# Substitutions in a minibinder against a Micrococcaceae glycosyltransferase

The starting design was a 69-residue minibinder with three helices, two of which lay against a glycosyltransferase from Micrococcaceae. Every structure and binding effect described here came from prediction, not from measurement.

Target sequence: MNERLDLSLLEALQASGTQLLVIGPRTERDLETGKRLDAFLAANNVSWLGKLPYSDMQAHLGSARVGLTPYRDTPFNRAAFPLKTLDYLASGLPVVATDLPSVRWLDTDLVSISTGPSQFVEQVKQILQADPHAYPPARYRDFAKRHTWDERAAQLIRNIEGISEHANHTH

Starting binder: SFVENIKKIAKKYLKRAEKKSPKYGKKYKKRSEKIQEAAEKGEDQYDVFSDLQDFLLDVSLDGLLDPNN

The predicted pose of the binder on its target:
Amino acid sequence: MNERLDLSLLEALQASGTQLLVIGPRTERDLETGKRLDAFLAANNVSWLGKLPYSDMQAHLGSARVGLTPYRDTPFNRAAFPLKTLDYLASGLPVVATDLPSVRWLDTDLVSISTGPSQFVEQVKQILQADPHAYPPARYRDFAKRHTWDERAAQLIRNIEGISEHANHTH
Amino acid sequence: SFVENIKKIAKKYLKRAEKKSPKYGKKYKKRSEKIQEAAEKGEDQYDVFSDLQDFLLDVSLDGLLDPNN
Repeated sequence: MNERLDLSLLEALQASGTQLLVIGPRTERDLETGKRLDAFLAANNVSWLGKLPYSDMQAHLGSARVGLTPYRDTPFNRAAFPLKTLDYLASGLPVVATDLPSVRWLDTDLVSISTGPSQFVEQVKQILQADPHAYPPARYRDFAKRHTWDERAAQLIRNIEGISEHANHTH
Repeated sequence: SFVENIKKIAKKYLKRAEKKSPKYGKKYKKRSEKIQEAAEKGEDQYDVFSDLQDFLLDVSLDGLLDPNN
């Protein structure tokens, strides 16, 4: 967890009373980001498990209903490969994600794209309130299998090199 | 291949950090080498890829993705 996350989306979801499971270390550099994360992780409906081995993380994902990738709209996040999104799909989970070119590149209705806090919360609640059989895990796993690790690495290189070219400045 | 691509990008941005200054070279040297070694050893592909993206985030925050910085 770090400055890649859109904290306004997370704070809106926490405020809605949704039960949130958070896995991973904190790596933020910014003090203000750290203060907001402190408050978010302290909430009664948020369980922070810290960094876990991938296998332990997979066990916890088995009890989840929806994966969340609420990344900020930044040049880095626009270029980043949607690794967590594909990981949730590989675990058989529907995903609600921020509107980013990398997420749109997946080109799938298995990922719900959100453009703000209200829509983010609404899309999550729709999945949680729906019949679980509307989201068959095999459909999500099959999509994720089509994305090989060779392809993921090659796409990351293309994305990052695109940042370098765009960083030749429009200011 | 996955291993070749991971190593390529980890090496590229370490070299860029070294070119920028000895401070940045020192900051990123061990981390880049660890990622490359993990990829060669066949460690978990998710973990290796995730470590590389975290590395690139820090490189980006130091302004080192732009070759003109």

Binder helix 1 ran along the target helix carrying W149, A153, I157 and I160. Helix 3 covered the neighbouring surface around L83 and F81, then continued past F76 to the target's N-terminal loop and R29. The binder's tail trailed along the target's C-terminal end. Each round began from the baseline, the best design up to that point.

## Round 1: F2→E

Binder F2, in helix 1, rested against target W149 and made a backbone hydrogen bond to D150. With glutamate there, predicted binding was greatly reduced, and no reliable pose emerged. The substitution probably cost an aromatic contact while bringing negative charge close to D150.

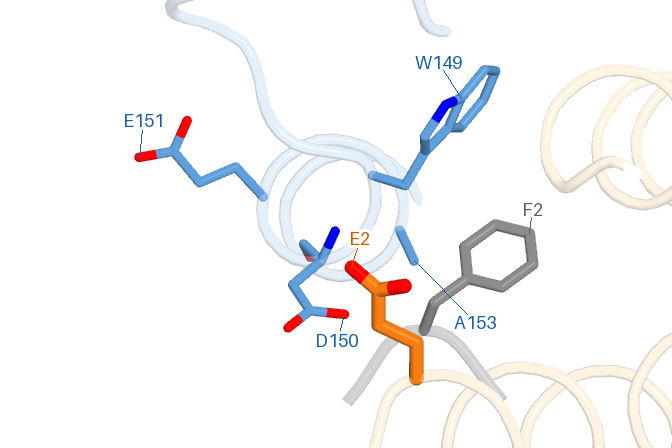
F2→E overlaid on the earlier pose near target W149 and D150, with the old side chain gray, the new one orange and target residues blue. Here and below, any dashes link polar atoms that lie close in one sampled model; the text counts only contacts that most of the models share.

## Round 2: K27→E

Binder K27, in helix 2, sat near another positive charge, target R29. Computed binding went down with the charge reversed, and the placement became uncertain. Glutamate should have complemented arginine, so the contacts did not explain this result.

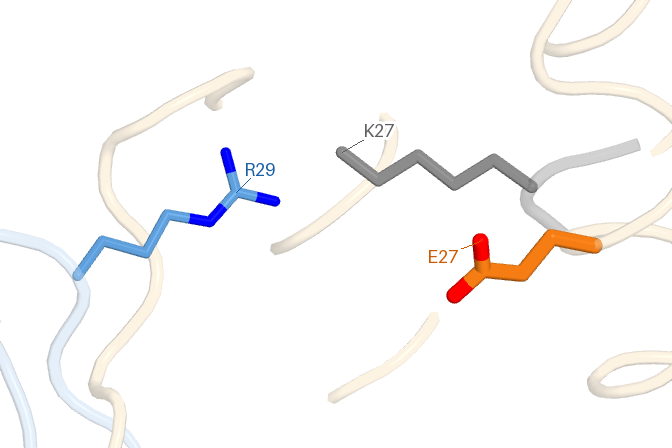
K27→E beside target R29, overlaid on the earlier pose.

## Round 3: F49→Q and D66→H

Binder F49, in helix 3, nestled among target F81, L83, W149, R152 and L156, while D66 in the tail touched A167. The variant was predicted to bind far more weakly and had no dependable pose. A polar amide would suit that largely hydrophobic pocket poorly, although neither substitution was tested alone.

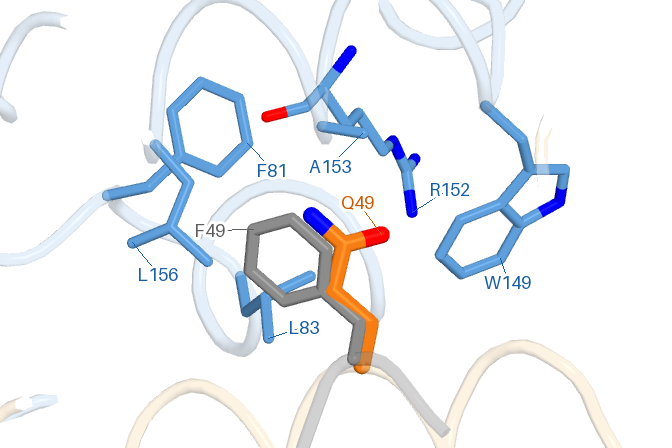
F49→Q among target F81, L83, W149, R152 and L156.

## Round 4: Y28→R and L57→M

Binder Y28, in helix 2, only grazed target R29, and L57, in helix 3, lay against N2, R4 and F76. Together the substitutions were predicted to be severely damaging, leaving the pose unresolved. Repulsion from R29 or a poorer fit by flexible methionine could have contributed.

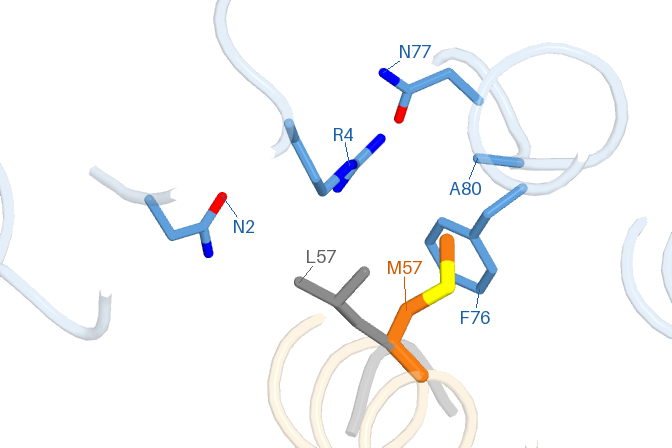
L57→M overlaid on the earlier pose near target N2, R4 and F76.

## Round 5: Q45→P

Binder Q45, early in helix 3, both touched and hydrogen-bonded to target W149. Predicted binding was essentially unchanged, and the baseline was kept. Proline retained the packing without the hydrogen bond, while binder F2 gained packing against D150 and A153. The bond seemed dispensable here, and proline is often accommodated near the start of a helix.

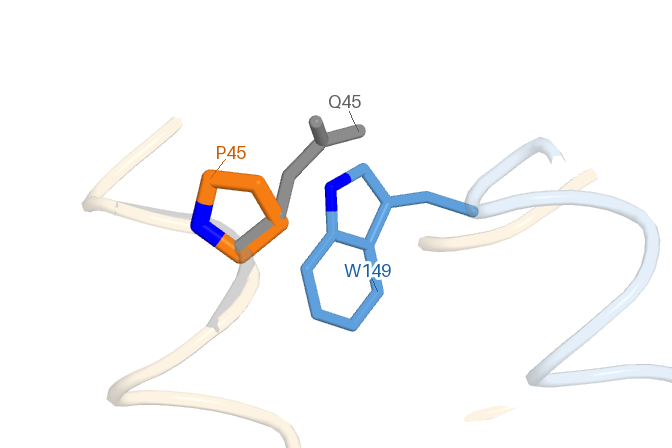
Q45→P next to target W149.

## Round 6: F2→M and L65→V

Binder F2 leaned on target W149, and L65, in the tail, touched I163 and hydrogen-bonded through its backbone to S164. Computed binding went down, and the complex could not be modelled with confidence. Both replacements were hydrophobic but smaller, so either may have left a gap.

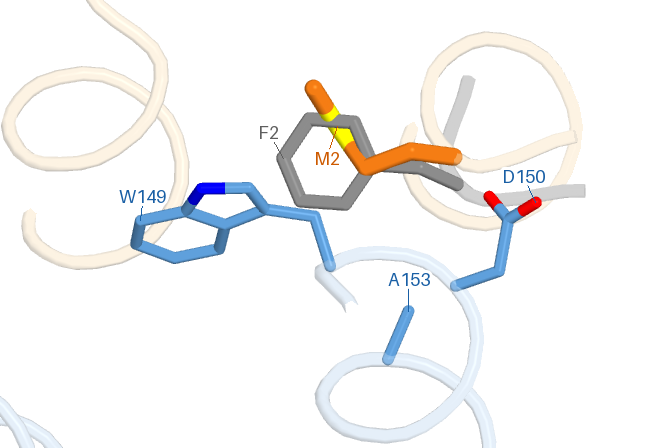
F2→M near target W149, D150 and A153.

## Round 7: F2→W and K8→Q

This round enlarged the binder's ring beside target W149 and replaced K8, which only brushed I157. The pair was predicted to bind more weakly, with no trustworthy pose. Tryptophan may have been too bulky for the site, though K8→Q could also have mattered.

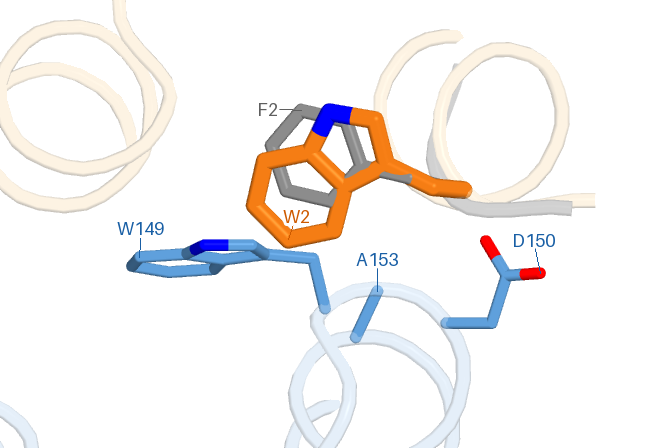
F2→W overlaid on the earlier pose beside target W149, D150 and A153.

## Round 8: L52→Y

Binder L52, in helix 3, made a hydrophobic contact with target L156. Tyrosine reduced predicted binding and left the binder's position in doubt. Its larger ring and hydroxyl probably fitted badly into a space suited to leucine.

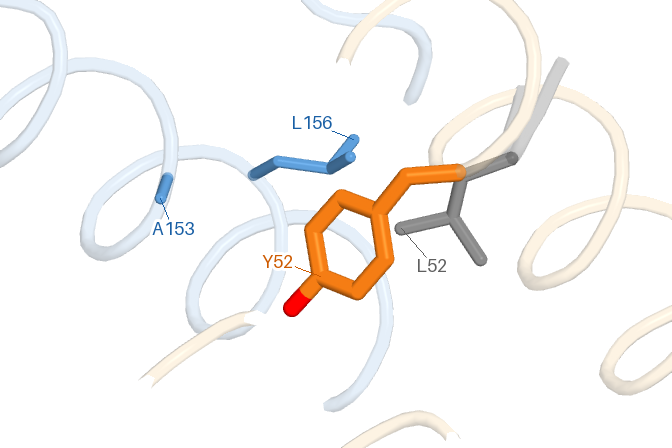
L52→Y near target A153 and L156.

## Round 9: N5→F and K12→Y

In binder helix 1, N5 lay against target A153 and I157, while K12 made glancing contact with E161. Computed binding fell sharply, and no convincing pose remained. Phenylalanine may have crowded the closely approaching helices, but its effect could not be separated from that of K12→Y.

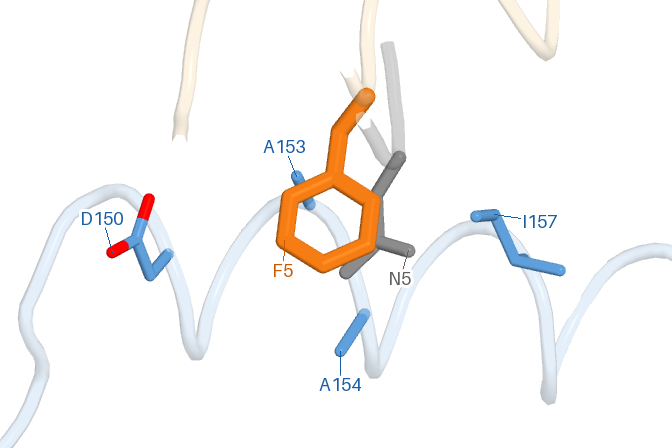
N5→F facing target D150, A153, A154 and I157.

## Round 10: Q45→L and N69→H

Binder Q45 contacted target W149, whereas the terminal N69 had no lasting partner. The combination was predicted to be damaging, and its pose was uncertain. Since proline had dispensed with the same hydrogen bond, that loss alone was an unlikely explanation, and the cause remained unclear.

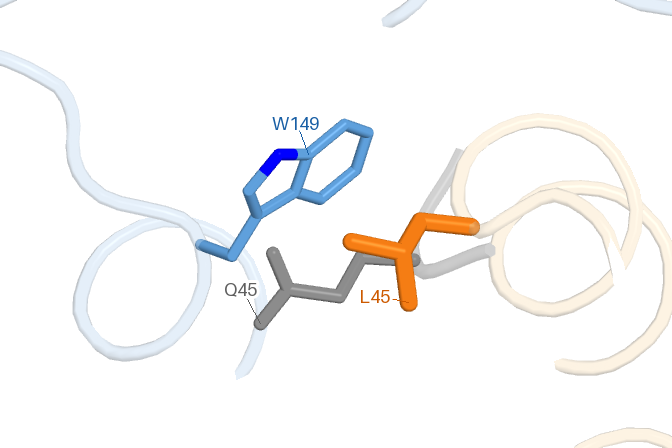
Q45→L next to target W149.

## Round 11: L57→F and L65→M

Binder L57 sat against target N2, R4 and F76, and L65 contacted I163 and S164. Predicted binding was greatly improved, and both substitutions entered the baseline.

F57 kept leucine's partners and added target E3, while M65 only skimmed I160, I163 and S164. Elsewhere, binder Q53 gained packing against F81, and Y13 lost its hydrogen bond to S164. A broad ring plausibly filled the space between F76 and the N-terminal loop better, although the gain belonged to the pair.

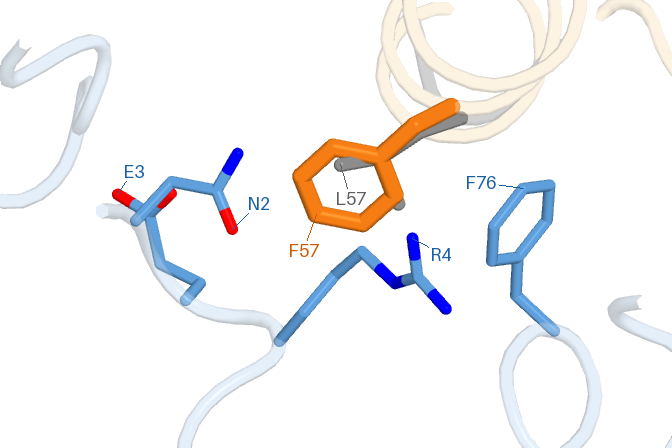
L57→F among target N2, E3, R4 and F76.

## Round 12: K27→G and L61→M

Binder K27 lay near target R29, and L61, in helix 3, rested against that same arginine. The variant was predicted to bind more weakly than the new baseline. G27 made no persistent contact, while M61 touched both R29 and E3. Glycine may have destabilised helix 2, but neither effect was isolated. As in round 2, removing the apparent charge repulsion brought no net gain.

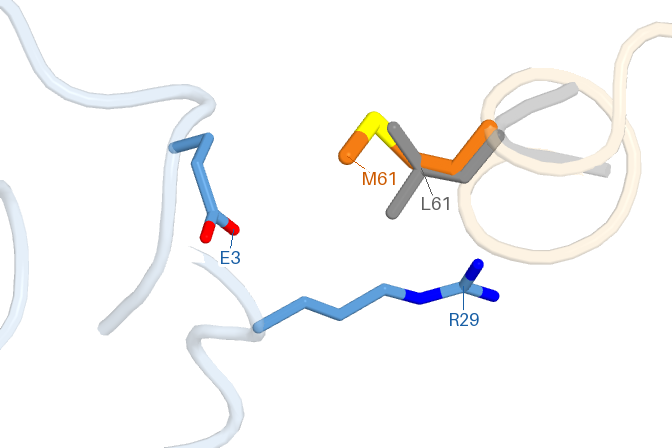
L61→M near target E3 and R29.

## Round 13: N5→D

Binder N5 faced target A153 and I157. Aspartate, nearly the same size but negatively charged, was predicted to be advantageous and was carried forward. It kept both contacts, and binder M65 now reached target F76. No new salt bridge appeared, so the contacts offered little explanation. One possibility was that negative charge near the N-terminal end stabilised helix 1.

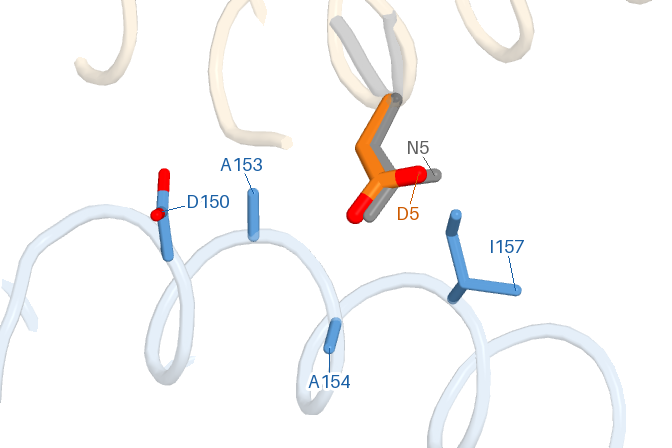
N5→D facing target D150, A153, A154 and I157.

## Round 14: D5→R and Y46→E

Binder D5 touched target A153 and I157. Y46, in helix 3, sat among Y54, L83, D87 and W149 and hydrogen-bonded to K84. Computed binding went down steeply.

R5 added contact with target A154 and a salt bridge to D150. However, E46 lost the K84 bond and put its charge near D87. Binder I9 also lost contact with L156 and I160, and F2 traded packing on D150 for A153. The new salt bridge apparently could not offset the losses.

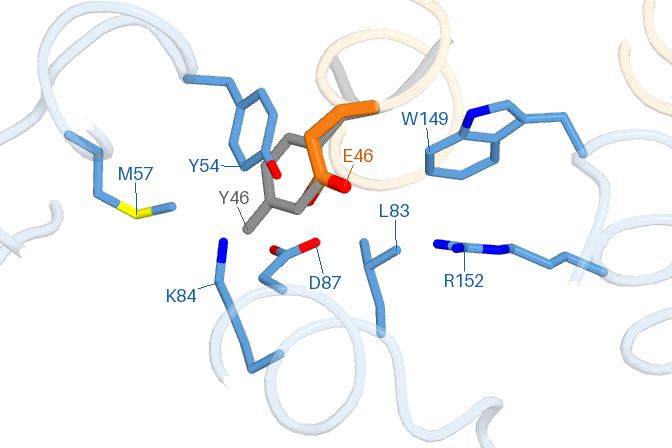
Y46→E among target Y54, L83, K84, D87 and W149.

## Round 15: F57→Y

Binder F57 lay against target N2, E3, R4 and F76. Tyrosine was predicted to be tolerated, with no clear gain, so phenylalanine stayed. Y57 kept all those partners except E3. Binder Y46 picked up target M57, while D58 lost its backbone hydrogen bond to R29. The shared ring seemed to supply what mattered.

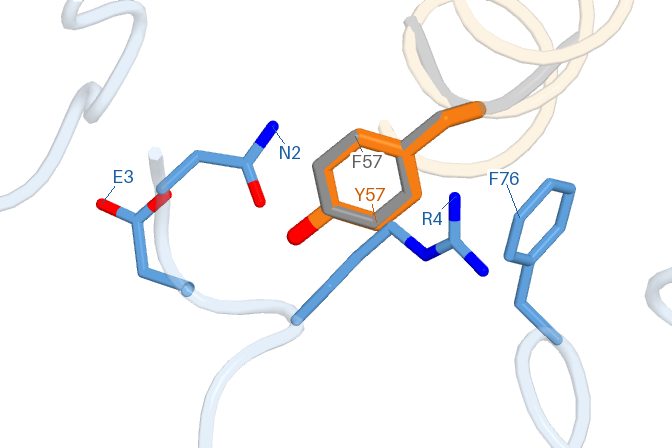
F57→Y among target N2, E3, R4 and F76.

## Round 16: F57→I

Isoleucine replaced the same binder ring between target F76 and the N-terminal loop. Predicted binding was drastically reduced, and no reliable pose was found. Hydrophobicity alone appeared insufficient: a shorter, β-branched side chain probably could not cover the surface that phenylalanine and tyrosine did.

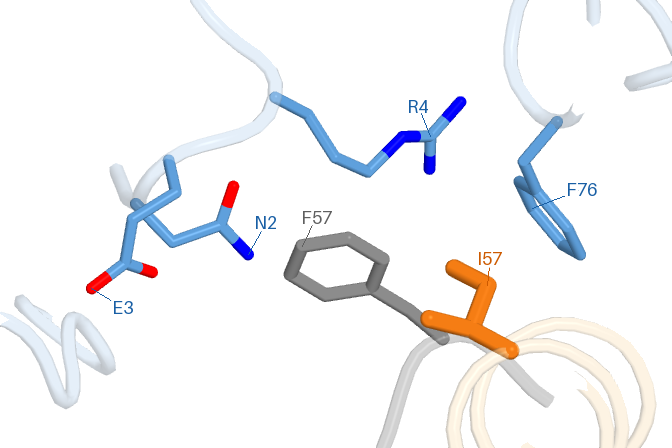
F57→I among target N2, E3, R4 and F76.

## Round 17: Y46→E

Binder Y46, with its hydrogen bond to target K84 and packing against Y54, L83, D87 and W149, was now replaced on its own. The variant was predicted to bind much more weakly. E46 still touched Y54, L83 and W149 but lost the K84 bond, and binder F2 lost packing against D150. Removal of the ring and repulsion from D87 were the likely causes. This substitution could account for round 14, leaving the effect of D5→R unknown.

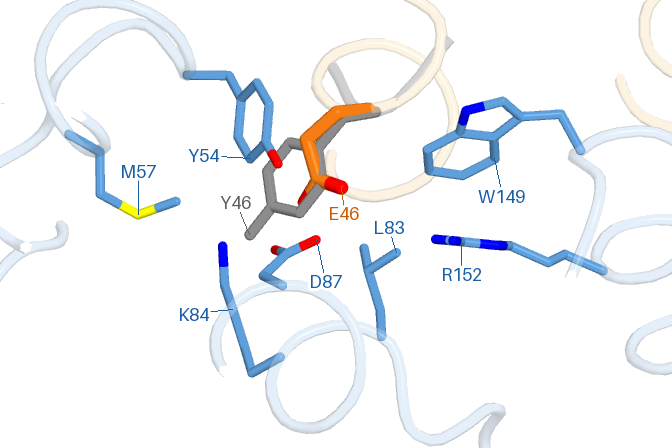
Y46→E near target Y54, L83, K84, D87 and W149.

## The best design

The best design came from round 13 and carried N5→D, L57→F and L65→M. It was predicted to bind far more tightly than the start, with a confidently modelled interface.

Final binder: SFVEDIKKIAKKYLKRAEKKSPKYGKKYKKRSEKIQEAAEKGEDQYDVFSDLQDFLFDVSLDGLMDPNN

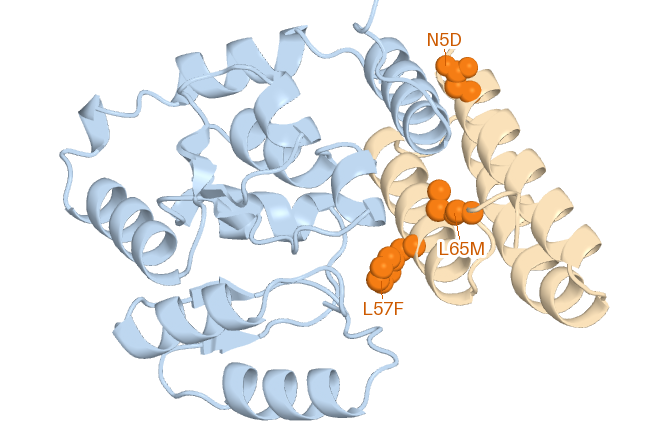
The final complex, with the target pale blue, the binder pale orange and the side chains that differ from the start as orange spheres.

## What this target wants from a binder

The predictions favored well-fitted aromatic residues on the binder: F2 against target W149, Y46 beside K84 and D87, and phenylalanine or tyrosine at 57 against F76 and the N-terminal loop. F49 occupied the hydrophobic pocket between F81 and L156, though it was only changed as part of a pair.

At binder position 5, facing target A153 and I157, they favored the small, acidic aspartate, and at 52, leucine over tyrosine. In the final model, binder I9 and M65 added hydrophobic contacts, Q53 hydrogen-bonded to the backbone of F81, and D58 and D62 formed salt bridges with R29.

The predictions argued against glutamate at binder positions 2, 27 and 46, and isoleucine at 57. Variants with extra bulk at 2 or 5 also fared worse, although always with a second substitution present. An added contact or a relieved charge repulsion was not, by itself, a dependable sign of tighter computed binding.